The target was bacterial ferrous iron transport protein A.

Target sequence: MNRLTNVKAGKRAVLVSIDGGRCAEMRLAEMGFLPGVEIQVINNSGIGPLTVNIKGTKMALGHGLARKILVKEEQQCLK

Starting antibody Fv, numbered sequentially along each chain: VH: QVQLKESGPGILQPSQTLSLTCSFSGFSLSEDVLGVSWIRQPSGKGLEWLAHIYAEDDKYYNPSLKSRLKISKDTSNNQVFLKITSVDTADTATYYCVQYSLGYWGQGTSVTVSS VL: DIVLTQSPGSLAVSLGQRATISCRASESVVRLGFKYMHWYQQKPGQPPKLLIYRASYSQSGIPDRFSGSGSRTDFTLTINPVEADDVATYYCQQDKNYPYTFGAGTKLEIK

Predicted structure:
């Protein structure tokens, strides 16, 4: 598993967990970050907000929230 | 690579305060770690969670030990601390610090409370 | 507190066979679709080692023969095929609610 902030642009990942307490879980769940959801990282400069695609919607995600998201990166040979 | 190491007194007497230190490397509470837990295991018995501290300094304790526990951290020195006041022989165990989110455990430190 | 009941307490399995370990929680360990159940392996003289995270996700470096499943209150760790290196005690653990709690453990032996 890896933090969403460490996933390079152009990669896809599946959300496994949110590690930041109940408040962070609820905030991210309201934005659509739920178990098993696929996240495509569109832009990740490493020092600022990430741009991601989730369920067909693009959004900017602050680095502080994004680092609380644990994902499993999808292998390219699976698709 | 992620490493955690516990240190403690080894042996102490009932009514004393047990002071434990977790020193770690390969991650930082400010950036890469969402929390550190303390977990103990009496010899030949199961595991008991004691306390957790988040990078944001939120603290959680096992209520079965009531107010005897205090957890704290020193982020700049990569350390987490646990104090257990008024120890007795039931506190004899191996104590582990755990980088909880990714499941990295220290080797443990043995603590014996002898009467 | 969420009580975790593991069964069996001990298990003897022939090499190459399937081992199945059950963990039942006193209340649901699922919130917002997240399954707050984890599995650990512990060998004598060693700290526990995380095998399965969030009920069904393998930790990095864990062989594929370890798998987890379940939901709500009923969870299973499966080891298939069992190898000699799997002799250990296995614990389930929940972190849905404080205090975090562990099952009493299941000893796996080779018969």

All structures and binding outcomes were computed predictions, with no measurements behind them.

## Candidate 1

The complex bearing light Arg54 to Ser, in CDR-L2, was predicted to be looser than the starting complex. Arginine had packed against target Val16 and Ser17 and hydrogen-bonded to the latter. Serine may have been too short to do the same, but the candidate gave no reliable pose to confirm this.

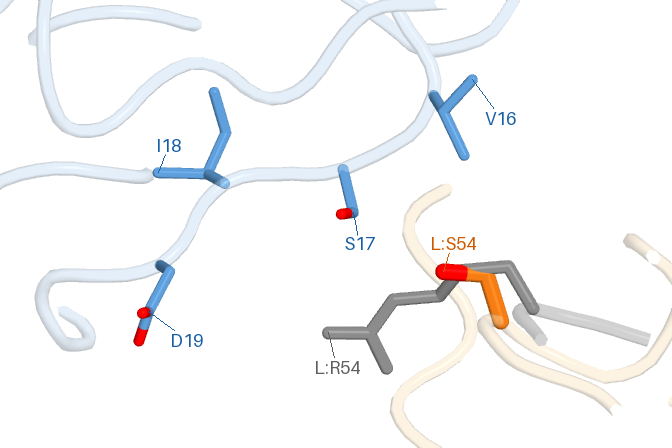
Light Arg54 (gray) to Ser (orange), with target Val16, Ser17, Ile18 and Asp19 (blue). These views use one predicted model apiece and draw its polar contacts as dashes; the text follows the consensus of the predictions, so the two can differ.

## Candidate 2

Checked in silico, heavy Leu34 to Val in CDR-H1 looked like a downgrade. Leucine had rested against target Arg3 and Asp19. The candidate could not be placed with confidence, so a loss of reach was only a plausible explanation.

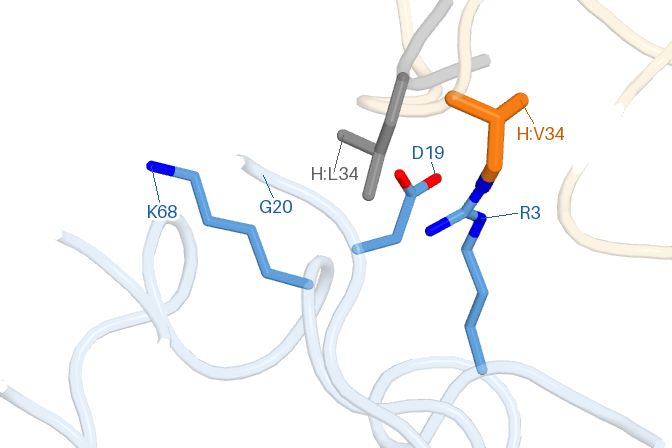
Heavy Leu34 to Val, with target Arg3, Asp19, Gly20 and Lys68.

## Candidate 3

With light Tyr57 to Arg introduced in CDR-L2, predicted affinity fell. The tyrosine had lain against target Val16, a nonpolar surface that presumably suited a ring better than a flexible, charged side chain. The arginine's contacts remained uncertain.

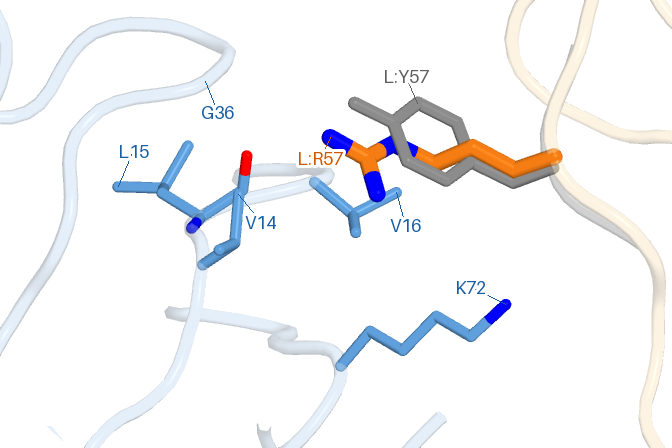
Light Tyr57 to Arg, overlaid on the parent pose, with target Val14, Val16 and Lys72.

## Candidate 4

Light Arg31 to Ile, in CDR-L1, gave a complex expected to be looser than that of the parent sequence. Arginine had formed a salt bridge with target Glu25 while packing against the like-charged target Arg22. Losing the bridge may have outweighed any relief from repulsion, although no dependable pose emerged. The starting design remained the parent sequence.

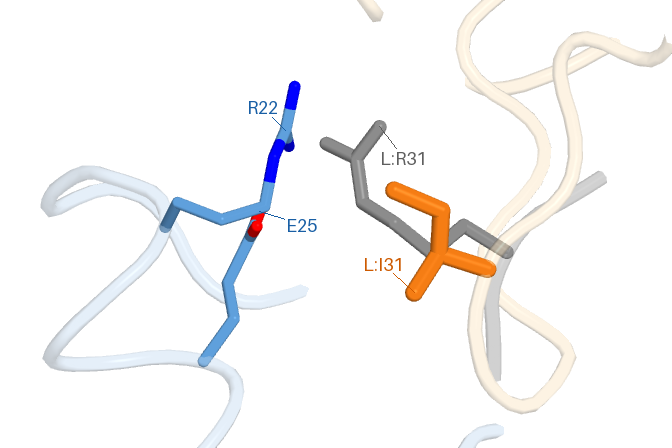
Light Arg31 to Ile, with target Arg22 and Glu25.

## Candidate 5

In silico, heavy Ala55 to Val in CDR-H2 appeared to be a large upgrade. Alanine had made no stable target contact, and valine only grazed target Arg67. However, that arginine gained a salt bridge with heavy Glu31 and packing from heavy Leu34. The valine's own contact hardly explained the gain; its branched side chain may instead have helped position the neighboring CDR-H1 loop. This candidate became the parent sequence.

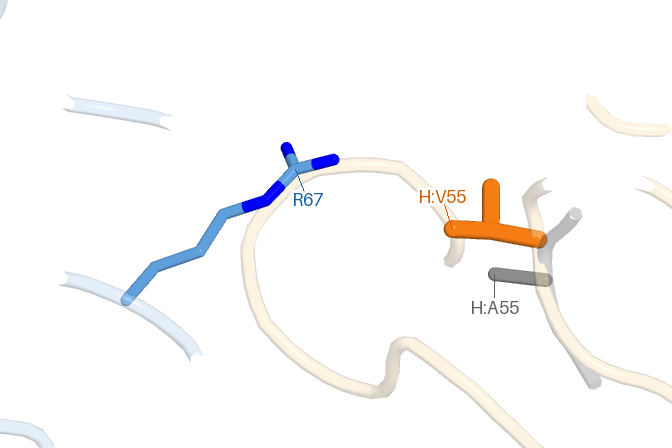
Heavy Ala55 to Val, with target Arg67.

## Candidate 6

With light Tyr57 to Trp introduced, computed affinity rose. Tyrosine had packed only against target Val16, whereas tryptophan also reached target Val14 and Lys72. The broader ring probably covered more of the nonpolar surface on these strands. Elsewhere, heavy Glu56 gained a salt bridge with target Arg67. The change was carried forward.

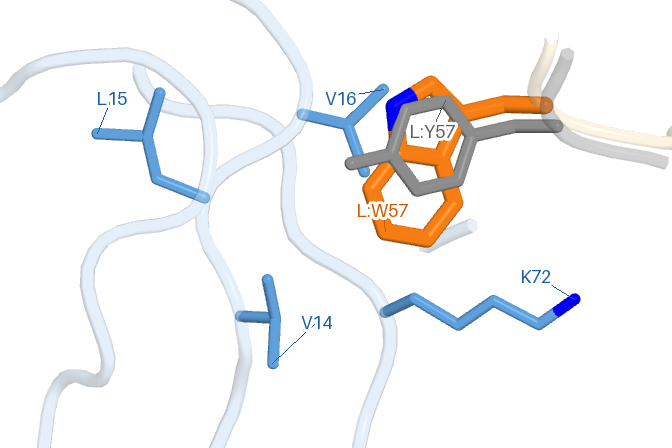
Light Tyr57 to Trp, with target Val14, Leu15, Val16 and Lys72.

## Candidate 7

The complex bearing light Tyr36 to Lys, in CDR-L1, was predicted to be tighter than that of the parent sequence. A hydrogen bond and packing with target Glu25 gave way to a salt bridge, suggesting that this acidic helix residue preferred a positive partner. Light Arg54 also gained packing against target Val16, while the bridge from heavy Glu56 to target Arg67 was lost. The change was kept.

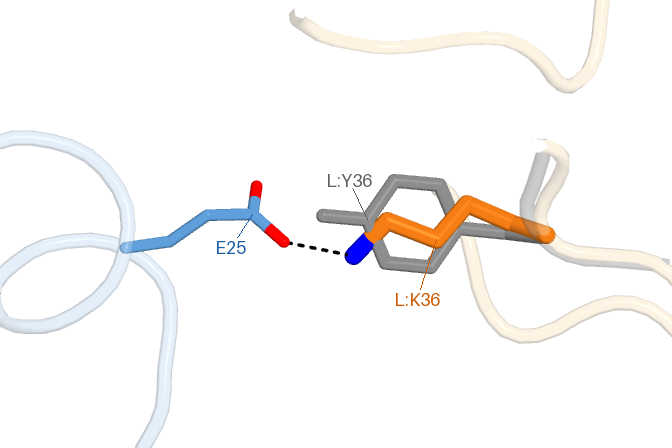
Light Tyr36 to Lys, with target Glu25.

## Candidate 8

Modelled again, now in the updated parent sequence, light Arg54 to Ser looked about neutral. Serine only brushed target Val16 and Ser17, giving up the arginine's packing and hydrogen bond, and light Tyr53 also lost its contacts with target Ser17. These losses did not explain the unchanged outcome, though the intervening changes may have made the arginine less necessary. Serine was not adopted.

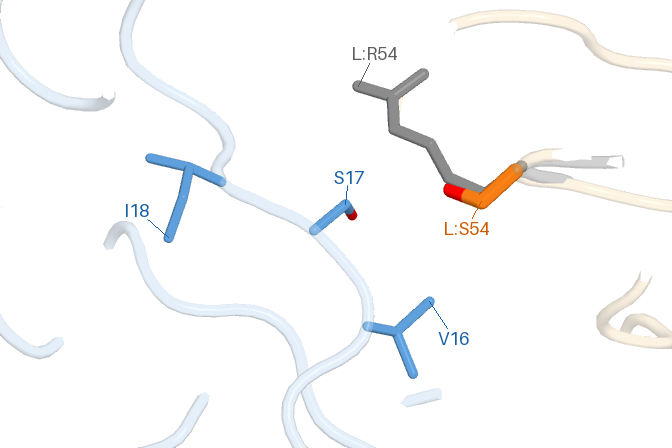
Light Arg54 to Ser, with target Val16, Ser17 and Ile18.

## Candidate 9

With light Phe34 to Leu introduced in CDR-L1, predicted affinity fell sharply. Phenylalanine had packed against target Leu15, Val16, Ser17, Ile18, Glu25, Leu34 and Pro35. Of these, leucine retained only Ser17, Glu25 and Pro35, apparently leaving much of a hydrophobic patch uncovered. Heavy Tyr54 also lost packing against target Gly21. New contacts, including light Leu32 against target Ala29, did not compensate.

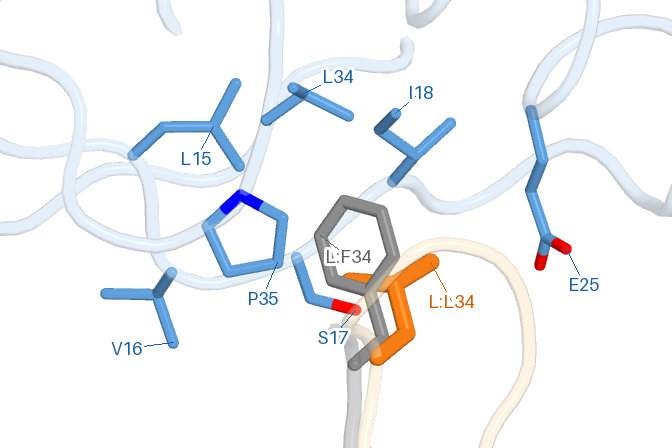
Light Phe34 to Leu, with target Leu15 through Ile18, Glu25, Leu34 and Pro35.

## Candidate 10

Heavy Leu34 to Gly gave a complex expected to be looser than that of the parent sequence. Leucine had packed against target Arg3, Arg67 and Lys68, whose long side chains offer nonpolar surface despite their charge. Glycine merely skimmed target Arg3 and Asp19, and its flexibility may have unsettled the loop. Heavy Glu31 lost its contacts with target His63 and Arg67, while heavy Asp32 gained a salt bridge with target Arg3 but approached the like-charged target Asp19.

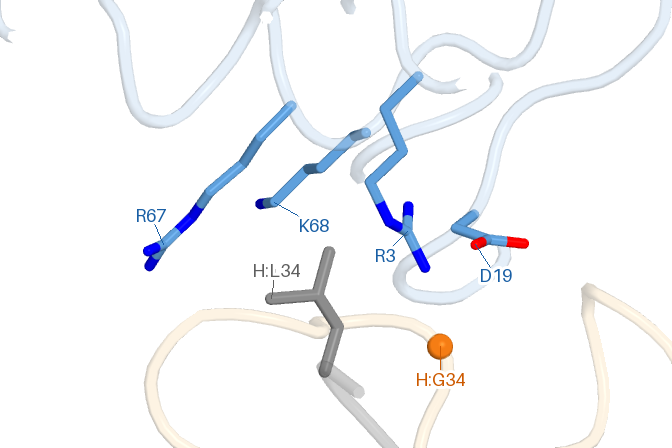
Heavy Leu34 to Gly, with target Arg3, Asp19, Arg67 and Lys68.

## Candidate 11

Assessed computationally, light Gly33 to Met in CDR-L1 looked like a step down. Methionine packed against target Pro35, which glycine had scarcely reached, and light Leu32 gained packing against target Ala29. The added contacts did not account for the result. The loop may have needed a backbone shape that glycine adopts more readily.

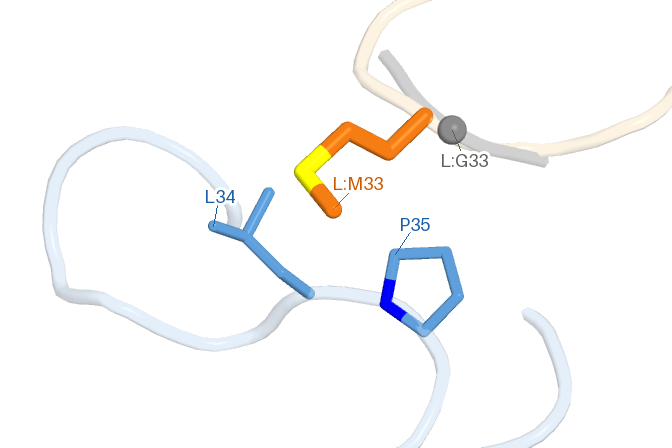
Light Gly33 to Met, with target Leu34 and Pro35.

## Candidate 12

With heavy Leu34 to Ala introduced, modelled affinity declined. Alanine packed against target Asp19 instead of Arg3, Arg67 and Lys68. Heavy Val33 took over contact with the last two, but heavy Glu31 lost its hold on target His63, and heavy Asp32 lost a backbone hydrogen bond to target Arg3. Like valine and glycine, alanine seemed too small to replace leucine.

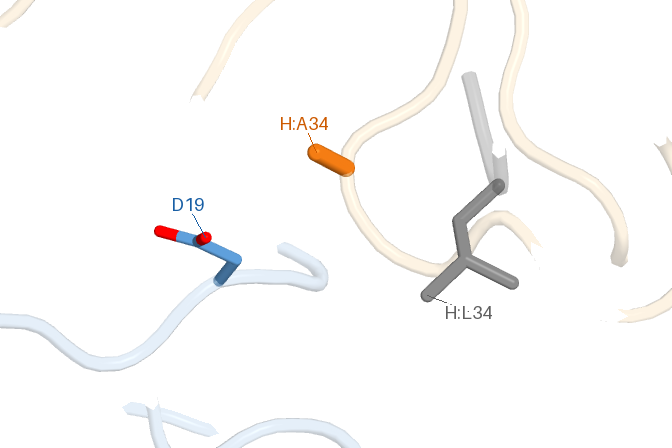
Heavy Leu34 to Ala, with the parent binder overlaid on the new pose beside target Asp19.

## Candidate 13

The complex bearing heavy Val55 to Gly was predicted to be far looser than that of the parent sequence. The marginal contact with target Arg67 disappeared, and heavy Glu31 lost its interactions with target His63 and Arg67. New salt bridges, from heavy Asp32 to target Arg3 and heavy Glu56 to target Arg67, did not make up the difference. Together with the earlier alanine comparison, this suggested that valine's bulk supported CDR-H1.

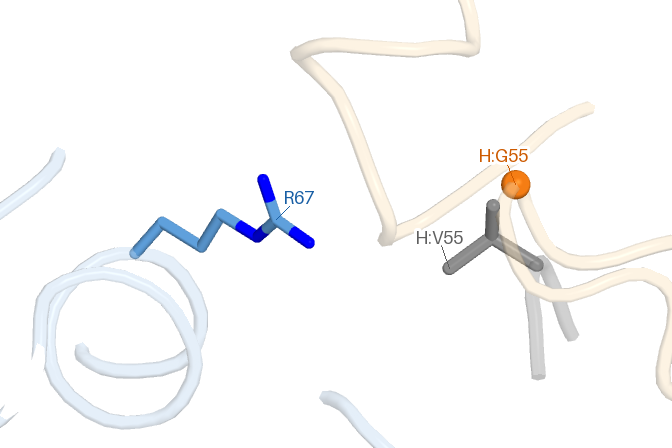
Heavy Val55 to Gly, with target Arg67.

## Candidate 14

Checked in silico, light Phe34 to Met appeared to be a downgrade. Methionine kept contact with target Ser17, Ile18, Glu25 and Pro35 but not with Leu15, Val16 or Leu34, and light Tyr53 lost its hydrogen bond to target Ser17. Reaching target Ile18 may have made the penalty milder than with leucine, but neither side chain matched the aromatic ring's coverage.

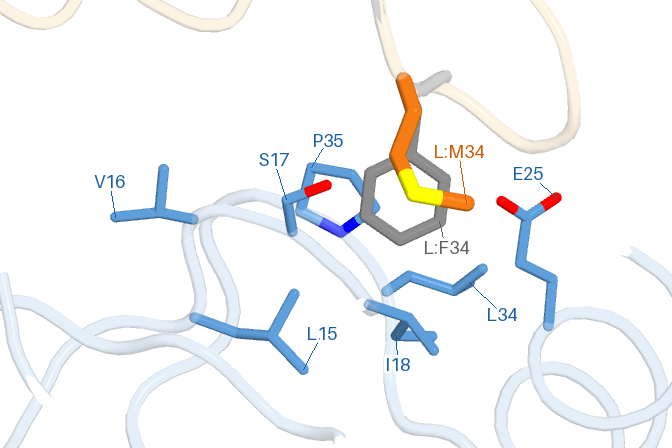
Light Phe34 to Met, with target Leu15 through Ile18, Glu25, Leu34 and Pro35.

## Candidate 15

With heavy Tyr54 to Thr introduced in CDR-H2, predicted affinity dropped. Tyrosine had lain across target Gly20 and Gly21 and hydrogen-bonded to the backbone of the latter. Threonine, probably too short to reach this exposed backbone, made no lasting target contact. The salt bridge from heavy Glu31 to target Arg67 was also lost, and the parent sequence was retained.

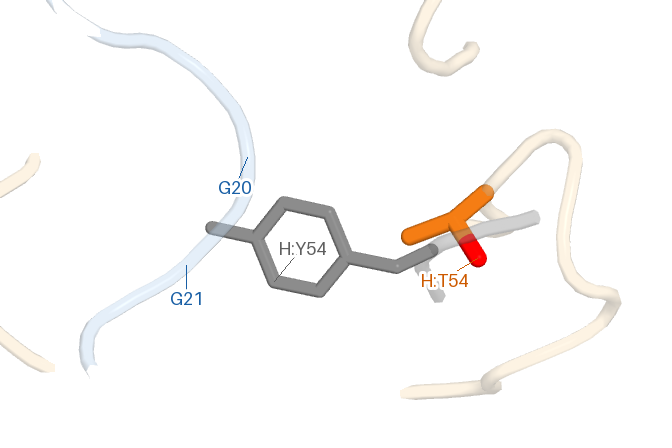
Heavy Tyr54 to Thr, with target Gly20 and Gly21.

## Final design and target preferences

The best design was candidate 7, which combined heavy Ala55 to Val, light Tyr57 to Trp and light Tyr36 to Lys. It was predicted to bind far better than the starting design, with a confidently modelled interface.

Final sequence: VH: QVQLKESGPGILQPSQTLSLTCSFSGFSLSEDVLGVSWIRQPSGKGLEWLAHIYVEDDKYYNPSLKSRLKISKDTSNNQVFLKITSVDTADTATYYCVQYSLGYWGQGTSVTVSS VL: DIVLTQSPGSLAVSLGQRATISCRASESVVRLGFKKMHWYQQKPGQPPKLLIYRASWSQSGIPDRFSGSGSRTDFTLTINPVEADDVATYYCQQDKNYPYTFGAGTKLEIK

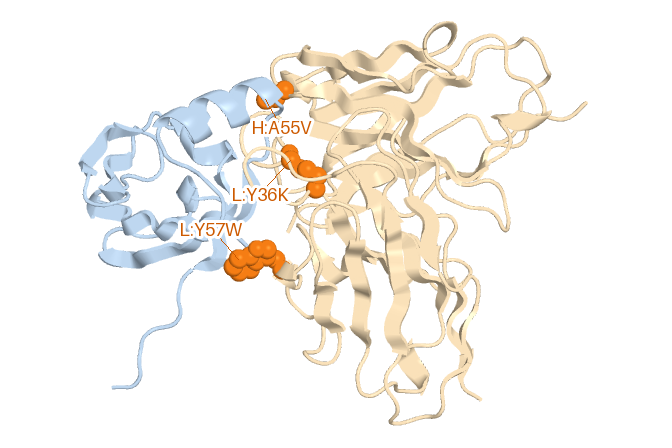
The final complex, with the target pale blue, the binder pale orange and side chains that differ from the start shown as orange spheres.

On the light chain, the predictions favored aromatic side chains over the target's nonpolar surfaces: Phe34 on the patch around target Ile18, and Trp57 over target Val14 and Val16. They also favored positive charge, from light Arg31 and Lys36, beside target Glu25. On the heavy chain, they favored Leu34 against target Arg3, Arg67 and Lys68, the Tyr54 ring over target Gly20 and Gly21, and Val55 as a probable loop support. Heavy Gln99 and Ser101 hydrogen-bonded to target Asp19 but were never varied.

The predictions disfavored smaller side chains at heavy 34, 54 and 55, nonaromatic replacements at light 34 and 57, and methionine in place of light Gly33. Light Arg54 mattered in the starting design but appeared replaceable later. New contacts alone were a poor guide, since the salt bridge from heavy Glu56 to target Arg67 accompanied both gains and losses in predicted affinity.